# Nanobody substitutions against a SET domain-containing protein

The target is a SET domain-containing protein from Chitinophagales.

Target sequence: MELLENQLTVKISTLPNAGKGLFTKKAIIKGDKIVEYTGKITTWKEVEHTEGTNPYIFYVNKNHVIDASKDESSIAKYANDARGLTRITGLVNNTEFVEEGTRVFLIATKDIPKGGEIFVGYGKEYWDTVKFNMKIDKDAAAKKAAGTKKKKKKAKK

Starting nanobody, numbered sequentially like the target: QVQLVESGGGLVQAGGSLRLSCAASGSISSFYLTGWYRQAPGKQRELVAVIRSDGNSAYADSVEGRSTISSDNAKNTVYLQLSSLKPEDTAVYYCNAKRSPFIFGGGGGQYWGQGTQVTVSS

Modelled complex:
Amino acid sequence: MELLENQLTVKISTLPNAGKGLFTKKAIIKGDKIVEYTGKITTWKEVEHTEGTNPYIFYVNKNHVIDASKDESSIAKYANDARGLTRITGLVNNTEFVEEGTRVFLIATKDIPKGGEIFVGYGKEYWDTVKFNMKIDKDAAAKKAAGTKKKKKKAKK
Amino acid sequence: QVQLVESGGGLVQAGGSLRLSCAASGSISSFYLTGWYRQAPGKQRELVAVIRSDGNSAYADSVEGRSTISSDNAKNTVYLQLSSLKPEDTAVYYCNAKRSPFIFGGGGGQYWGQGTQVTVSS
């Protein structure tokens, strides 16, 4: 591999509650091609995408979908978005997804210092969907909590 | 390619009801999230209602209690039932569908319909 994969590491993200993040052990220069978004190559028809359980789907076209959830060696999937739901002053996105044919890479848009976390923008469509899901889940949880209070009240009788 | 076509708009008296339909040219079961938005003259487009593939839904506060979103997968159609219509509900109503909750990349994330006009007269 000619990419920078051998200098990357996965550890807890500097963003609160973001889980794992992707970091570099050596400085990265603006314009560097860092790592490929790898995974199982499949089709839109075949990939399970309707249940909301797979956060690692990259859509290139209907006949080329990259599913990183099933590829233990894929580390590009751990790059977080610094401009998502949680934002920390001074943390900004420093890479972008770039499609070259059907292959997808993280490319540096800024210099990244030694030990720095790699961040990539996921896009507005991604975050809009997250927000709608949060509202749906909040409303569903409120209905469940109300039902649980009714059940507890009846059981204490 | 997937197309979304809205219908069921029109002129209605205040207090009346309408059912809007959004027919998809492909299978609606392939969409994770389908919803209705509206845009009144001089205002920004706003959410009205969304339905998720698991059947759960959410509504904007402005229509809560007087609207119902539903889907019929056999007909590849999502419906928005509006009741107790007010002049403030006058807008172009748009259907939107999203393929996946956590999709990266371009060109395949979502689709919009052309819109259907709803006019509520007092």

Every structure and binding outcome here comes from computation, not experiment.

## CDR1, CDR2 and the target helix around N133

The first mutant combines Y32F and R52I. Binder Y32 touches target T50, G52 and T129 and hydrogen-bonds to N133. Binder R52 also bonds to N133, rests on I136 and forms a salt bridge with D137. With these substitutions, the binder is predicted to bind more loosely. No reliable pose emerges, perhaps because neither new side chain can make those polar bonds.

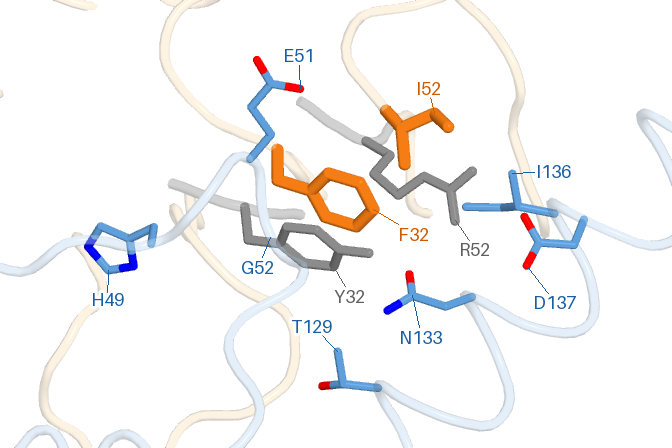
Y32F and R52I near target N133, I136 and D137, with old side chains gray, new ones orange and target residues blue. Only one of the repeated predictions is pictured each time, with dashes for its possible hydrogen bonds; some don't hold up in repeat predictions, and the text doesn't count them.

Y32R and R52Y replace the same partners of target N133. My prediction is that they weaken binding greatly. Again the model finds no convincing pose. Both replacements can hydrogen-bond, so polarity alone seems insufficient. The starting design stays.

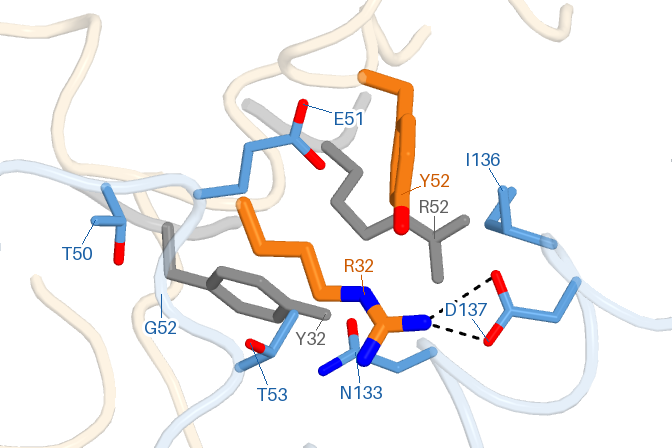
Y32R and R52Y near target N133, I136 and D137.

## CDR3 and the target surface from W44 to Y126

Next come F31Y and S100G. Binder F31, in CDR1, has no lasting contact, while S100 grazes target W44, I57 and T129. The takeaway is that predicted binding holds steady, so neither is kept. Y31 stays unengaged and G100 remains marginal, suggesting these side chains contribute little.

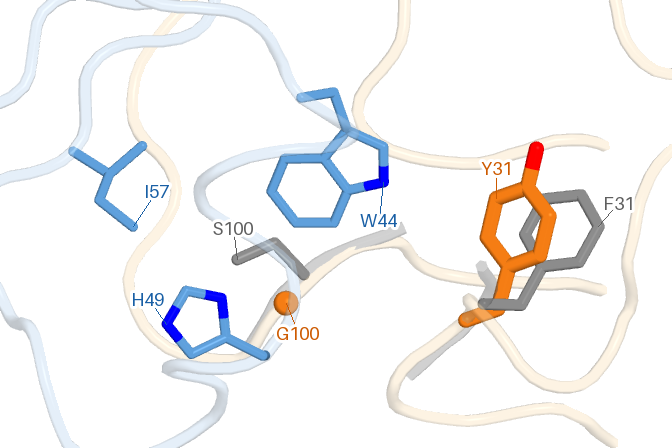
S100G and F31Y with target W44, H49 and I57.

K98R is paired with F104L. Binder K98 only brushes target E125, T129 and F132. Binder F104 sits among the target aromatics Y37, F58, F97, Y122 and Y126, its backbone hydrogen-bonded to that of I57 and Y59. This mutant is expected to surpass the starting design, and becomes the best design so far. R98 gains a hydrogen bond to target T129, while L104 preserves the aromatic and backbone contacts. The pocket apparently accepts a smaller hydrophobic side chain, though either substitution could supply the gain.

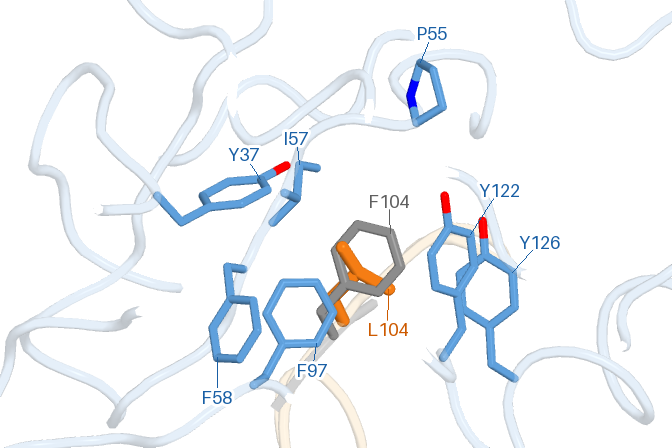
F104L among target Y37, F58, F97, Y122 and Y126.

R99H and G106Y alter a binder arginine lying against target W44 and a glycine with no steady partner. The computed outcome is essentially no change, and neither is retained. H99 hydrogen-bonds to target W44 and Y106 to E125. Exposed polar groups already bond with water, which may explain the lack of benefit.

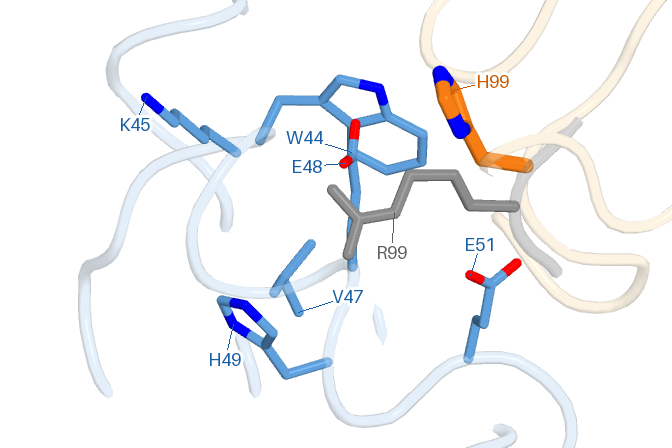
R99H near target W44, H49 and E51.

R99L comes with G105S. Binder R99 again starts against target W44, and G105 skims F58, Y59 and E99. Here the prediction is that binding is up, making this the best design so far. L99 contacts target W44 and Y59, and S105 also meets Y59. Leucine plausibly suits these rings, although the substitutions are not separated. Binder framework Y37 also gains a hydrogen bond to target D128.

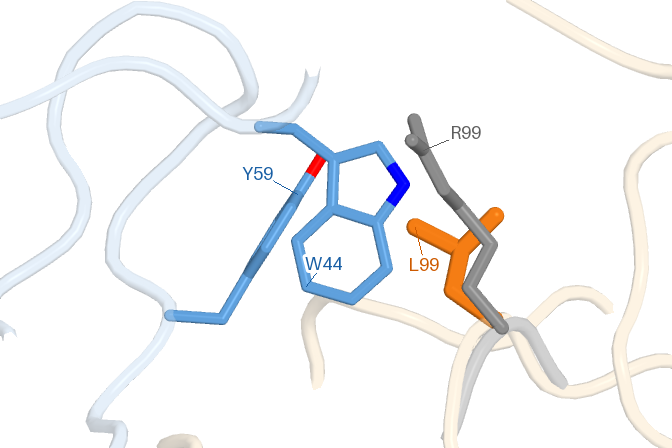
R99L beside target W44 and Y59, with the old binder laid onto the new pose.

## The CDR3 flanks, the aromatic pocket and the framework

G109Y and Q110R change binder residues that graze target Y59 and lie against E125, respectively. With both in place, the binder is predicted to bind far more loosely. Y109 and R110 both meet target E125, R110 through a salt bridge. However, the framework loses its hydrogen bonds from binder Y37 to target D128 and from binder R45's backbone to target K124. Added bulk may be unseating it.

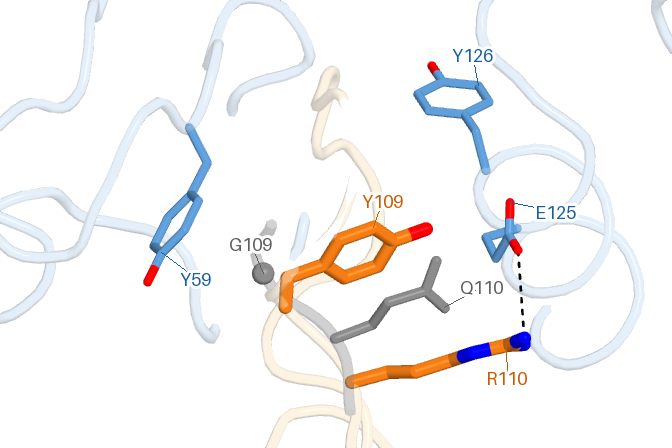
G109Y and Q110R with target Y59, E125 and Y126.

N56D and L104R replace binder N56, which rests on target I136, and the leucine in the aromatic pocket. I expect them to weaken binding greatly. The pose shifts, D56 barely reaches target I136, and the same framework bonds disappear. R104 bonds to the target backbone at P55 and K77 but loses the backbone pairing with Y59. Burying a charge among aromatics is probably costly, though N56D may contribute.

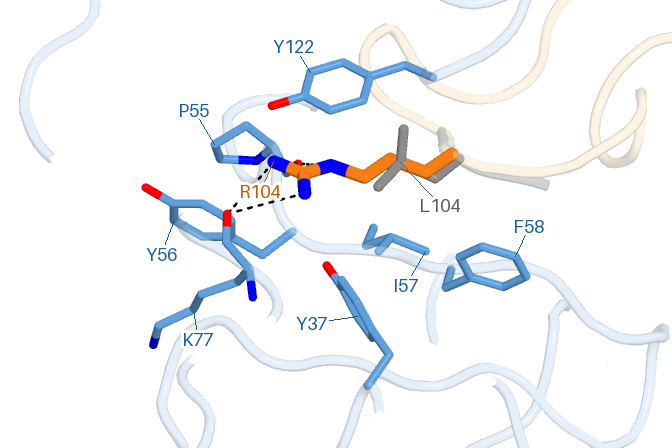
R104 and the leucine it replaces (L104R) among target Y37, P55, F58, K77 and Y122.

R52I returns, now with F102L. Binder R52 holds target N133, I136 and D137, while F102 lies on G52, P55 and V130. The takeaway is that predicted binding deteriorates sharply, with no trustworthy pose. Every mutant lacking R52 has lost its pose, which implicates that arginine, although it is never changed alone.

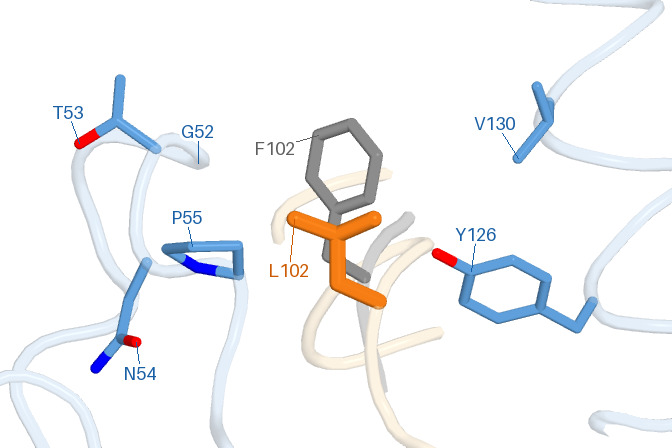
F102L near target G52, P55, Y126 and V130.

I103L is tried with G109R. Binder I103 contacts target W44 and Y59, and G109 skims Y59. This mutant is expected to fall far short of the best design so far. L103 adds target I57 and R109 forms a salt bridge with E125, but the framework bonds to D128 and K124 vanish. The resemblance to the G109Y mutant suggests that a large residue at 109 is the problem.

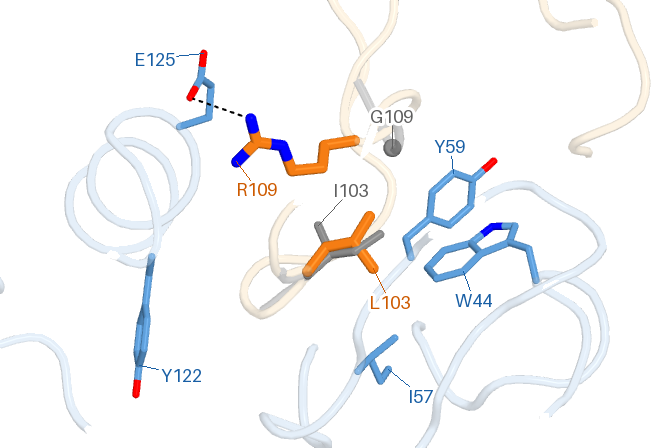
I103L and G109R with target W44, I57, Y59 and E125.

L99W and G106A alter the binder leucine spanning target W44 and Y59 and the glycine whose backbone now bonds to target E99. The computed outcome is a steep decline. W99 keeps only W44, A106 merely touches E99, and the framework bonds go again. Tryptophan may be too large here, but G106A cannot be cleared.

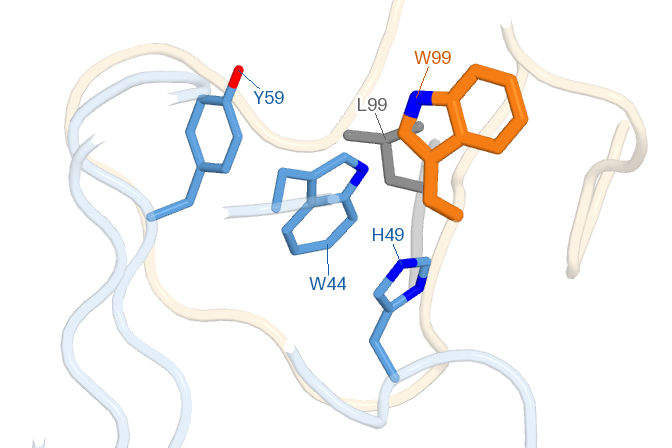
L99W near target W44, H49 and Y59.

## CDR3 against the target's strands and loops

L33T and G106K replace binder L33, a CDR1 residue resting on target T129, and the glycine bonded to target E99. The prediction is that binding is flat, so neither is carried forward. T33 loses steady contact, while K106 bonds to the backbone of target F97 and binder D61 gains a salt bridge with target K135. Gains and losses may cancel.

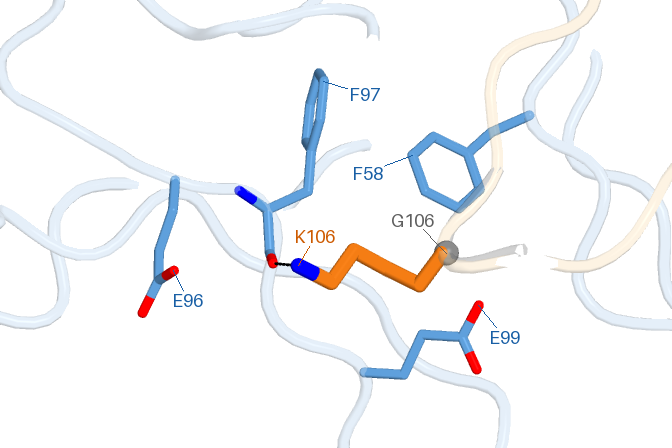
G106K near target E96, F97 and E99.

G108F joins Q110R. Binder G108 only brushes target Y59, and Q110 lies against E125. With this pair, the binder is predicted to bind much more loosely. F108 settles on target Y59 and R110 pairs with E125, yet the framework again releases D128 and K124. These local gains seem to come at the expense of the wider fit.

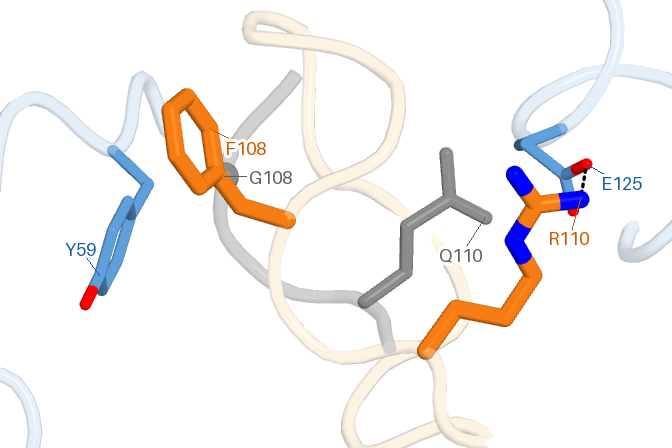
Q110R and G108F with target Y59 and E125.

F102L and I103L now appear together. Binder F102 touches target G52, P55 and V130, and I103 touches W44 and Y59. My prediction is that they strengthen binding, and this becomes the best design so far. L102 lies against target T53, N54, P55 and Y126, while L103 adds I57. The leucines may fit this surface more closely. Their success together suggests that R52I and G109R caused the earlier losses.

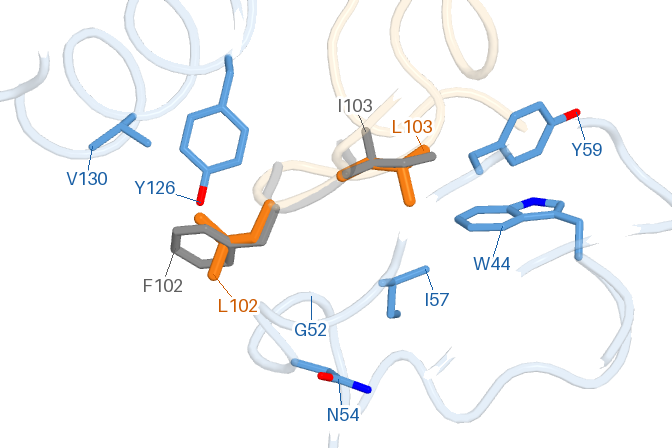
F102L and I103L near target W44, N54, I57, Y59 and Y126.

L104Q and G108D change the binder's pocket leucine and a glycine grazing target Y59. The takeaway is that predicted binding deteriorates sharply. Q104 hydrogen-bonds to target Y37 but loses F58, Y126 and the backbone bond to Y59, while D108 gains nothing. As with L104R, a polar side chain seems poorly suited to this pocket, though G108D may share responsibility.

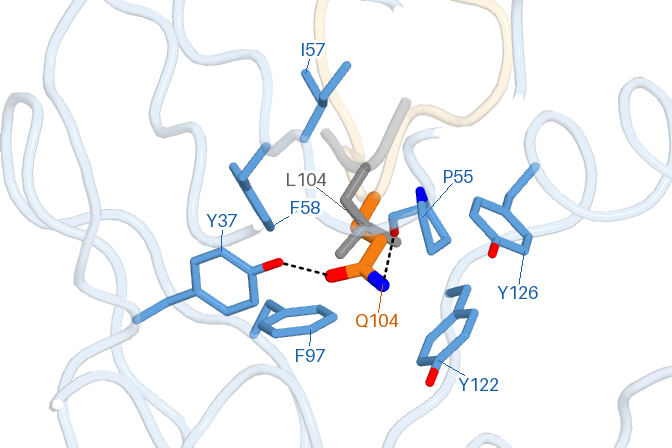
L104Q among target Y37, F58, F97, Y122 and Y126.

## The whole interface

The best design overall carries K98R, R99L, F102L, I103L, F104L and G105S. It has a confidently modelled interface and is predicted to bind far better than the starting nanobody.

Final sequence: QVQLVESGGGLVQAGGSLRLSCAASGSISSFYLTGWYRQAPGKQRELVAVIRSDGNSAYADSVEGRSTISSDNAKNTVYLQLSSLKPEDTAVYYCNARLSPLLLSGGGGQYWGQGTQVTVSS

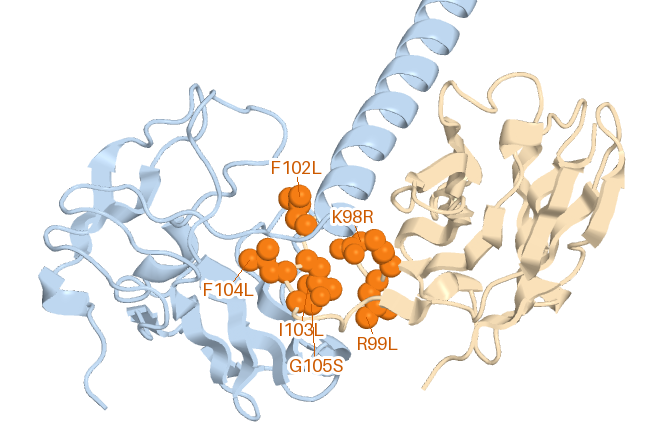
The final complex, with the target pale blue, the binder pale orange and side chains that differ from the start as orange spheres.

The predictions favor a hydrophobic CDR3 surface supported by specific polar contacts. Leucine at binder position 104 fills the target's aromatic pocket while its backbone pairs with I57 and Y59. Leucines at 99 and 103 cover target W44 and Y59, and another at 102 meets P55 and Y126.

Along the target helix, they favor keeping binder Y32 for N133, R52 for N133 and D137, and R98 for T129, with the framework seated against K124 and D128.

They argue against replacing binder R52, putting polar or charged side chains at 104, or enlarging G108, G109 and Q110, although each warning rests on paired substitutions. A new salt bridge to target E125 brings no predicted benefit when the framework loses its hold.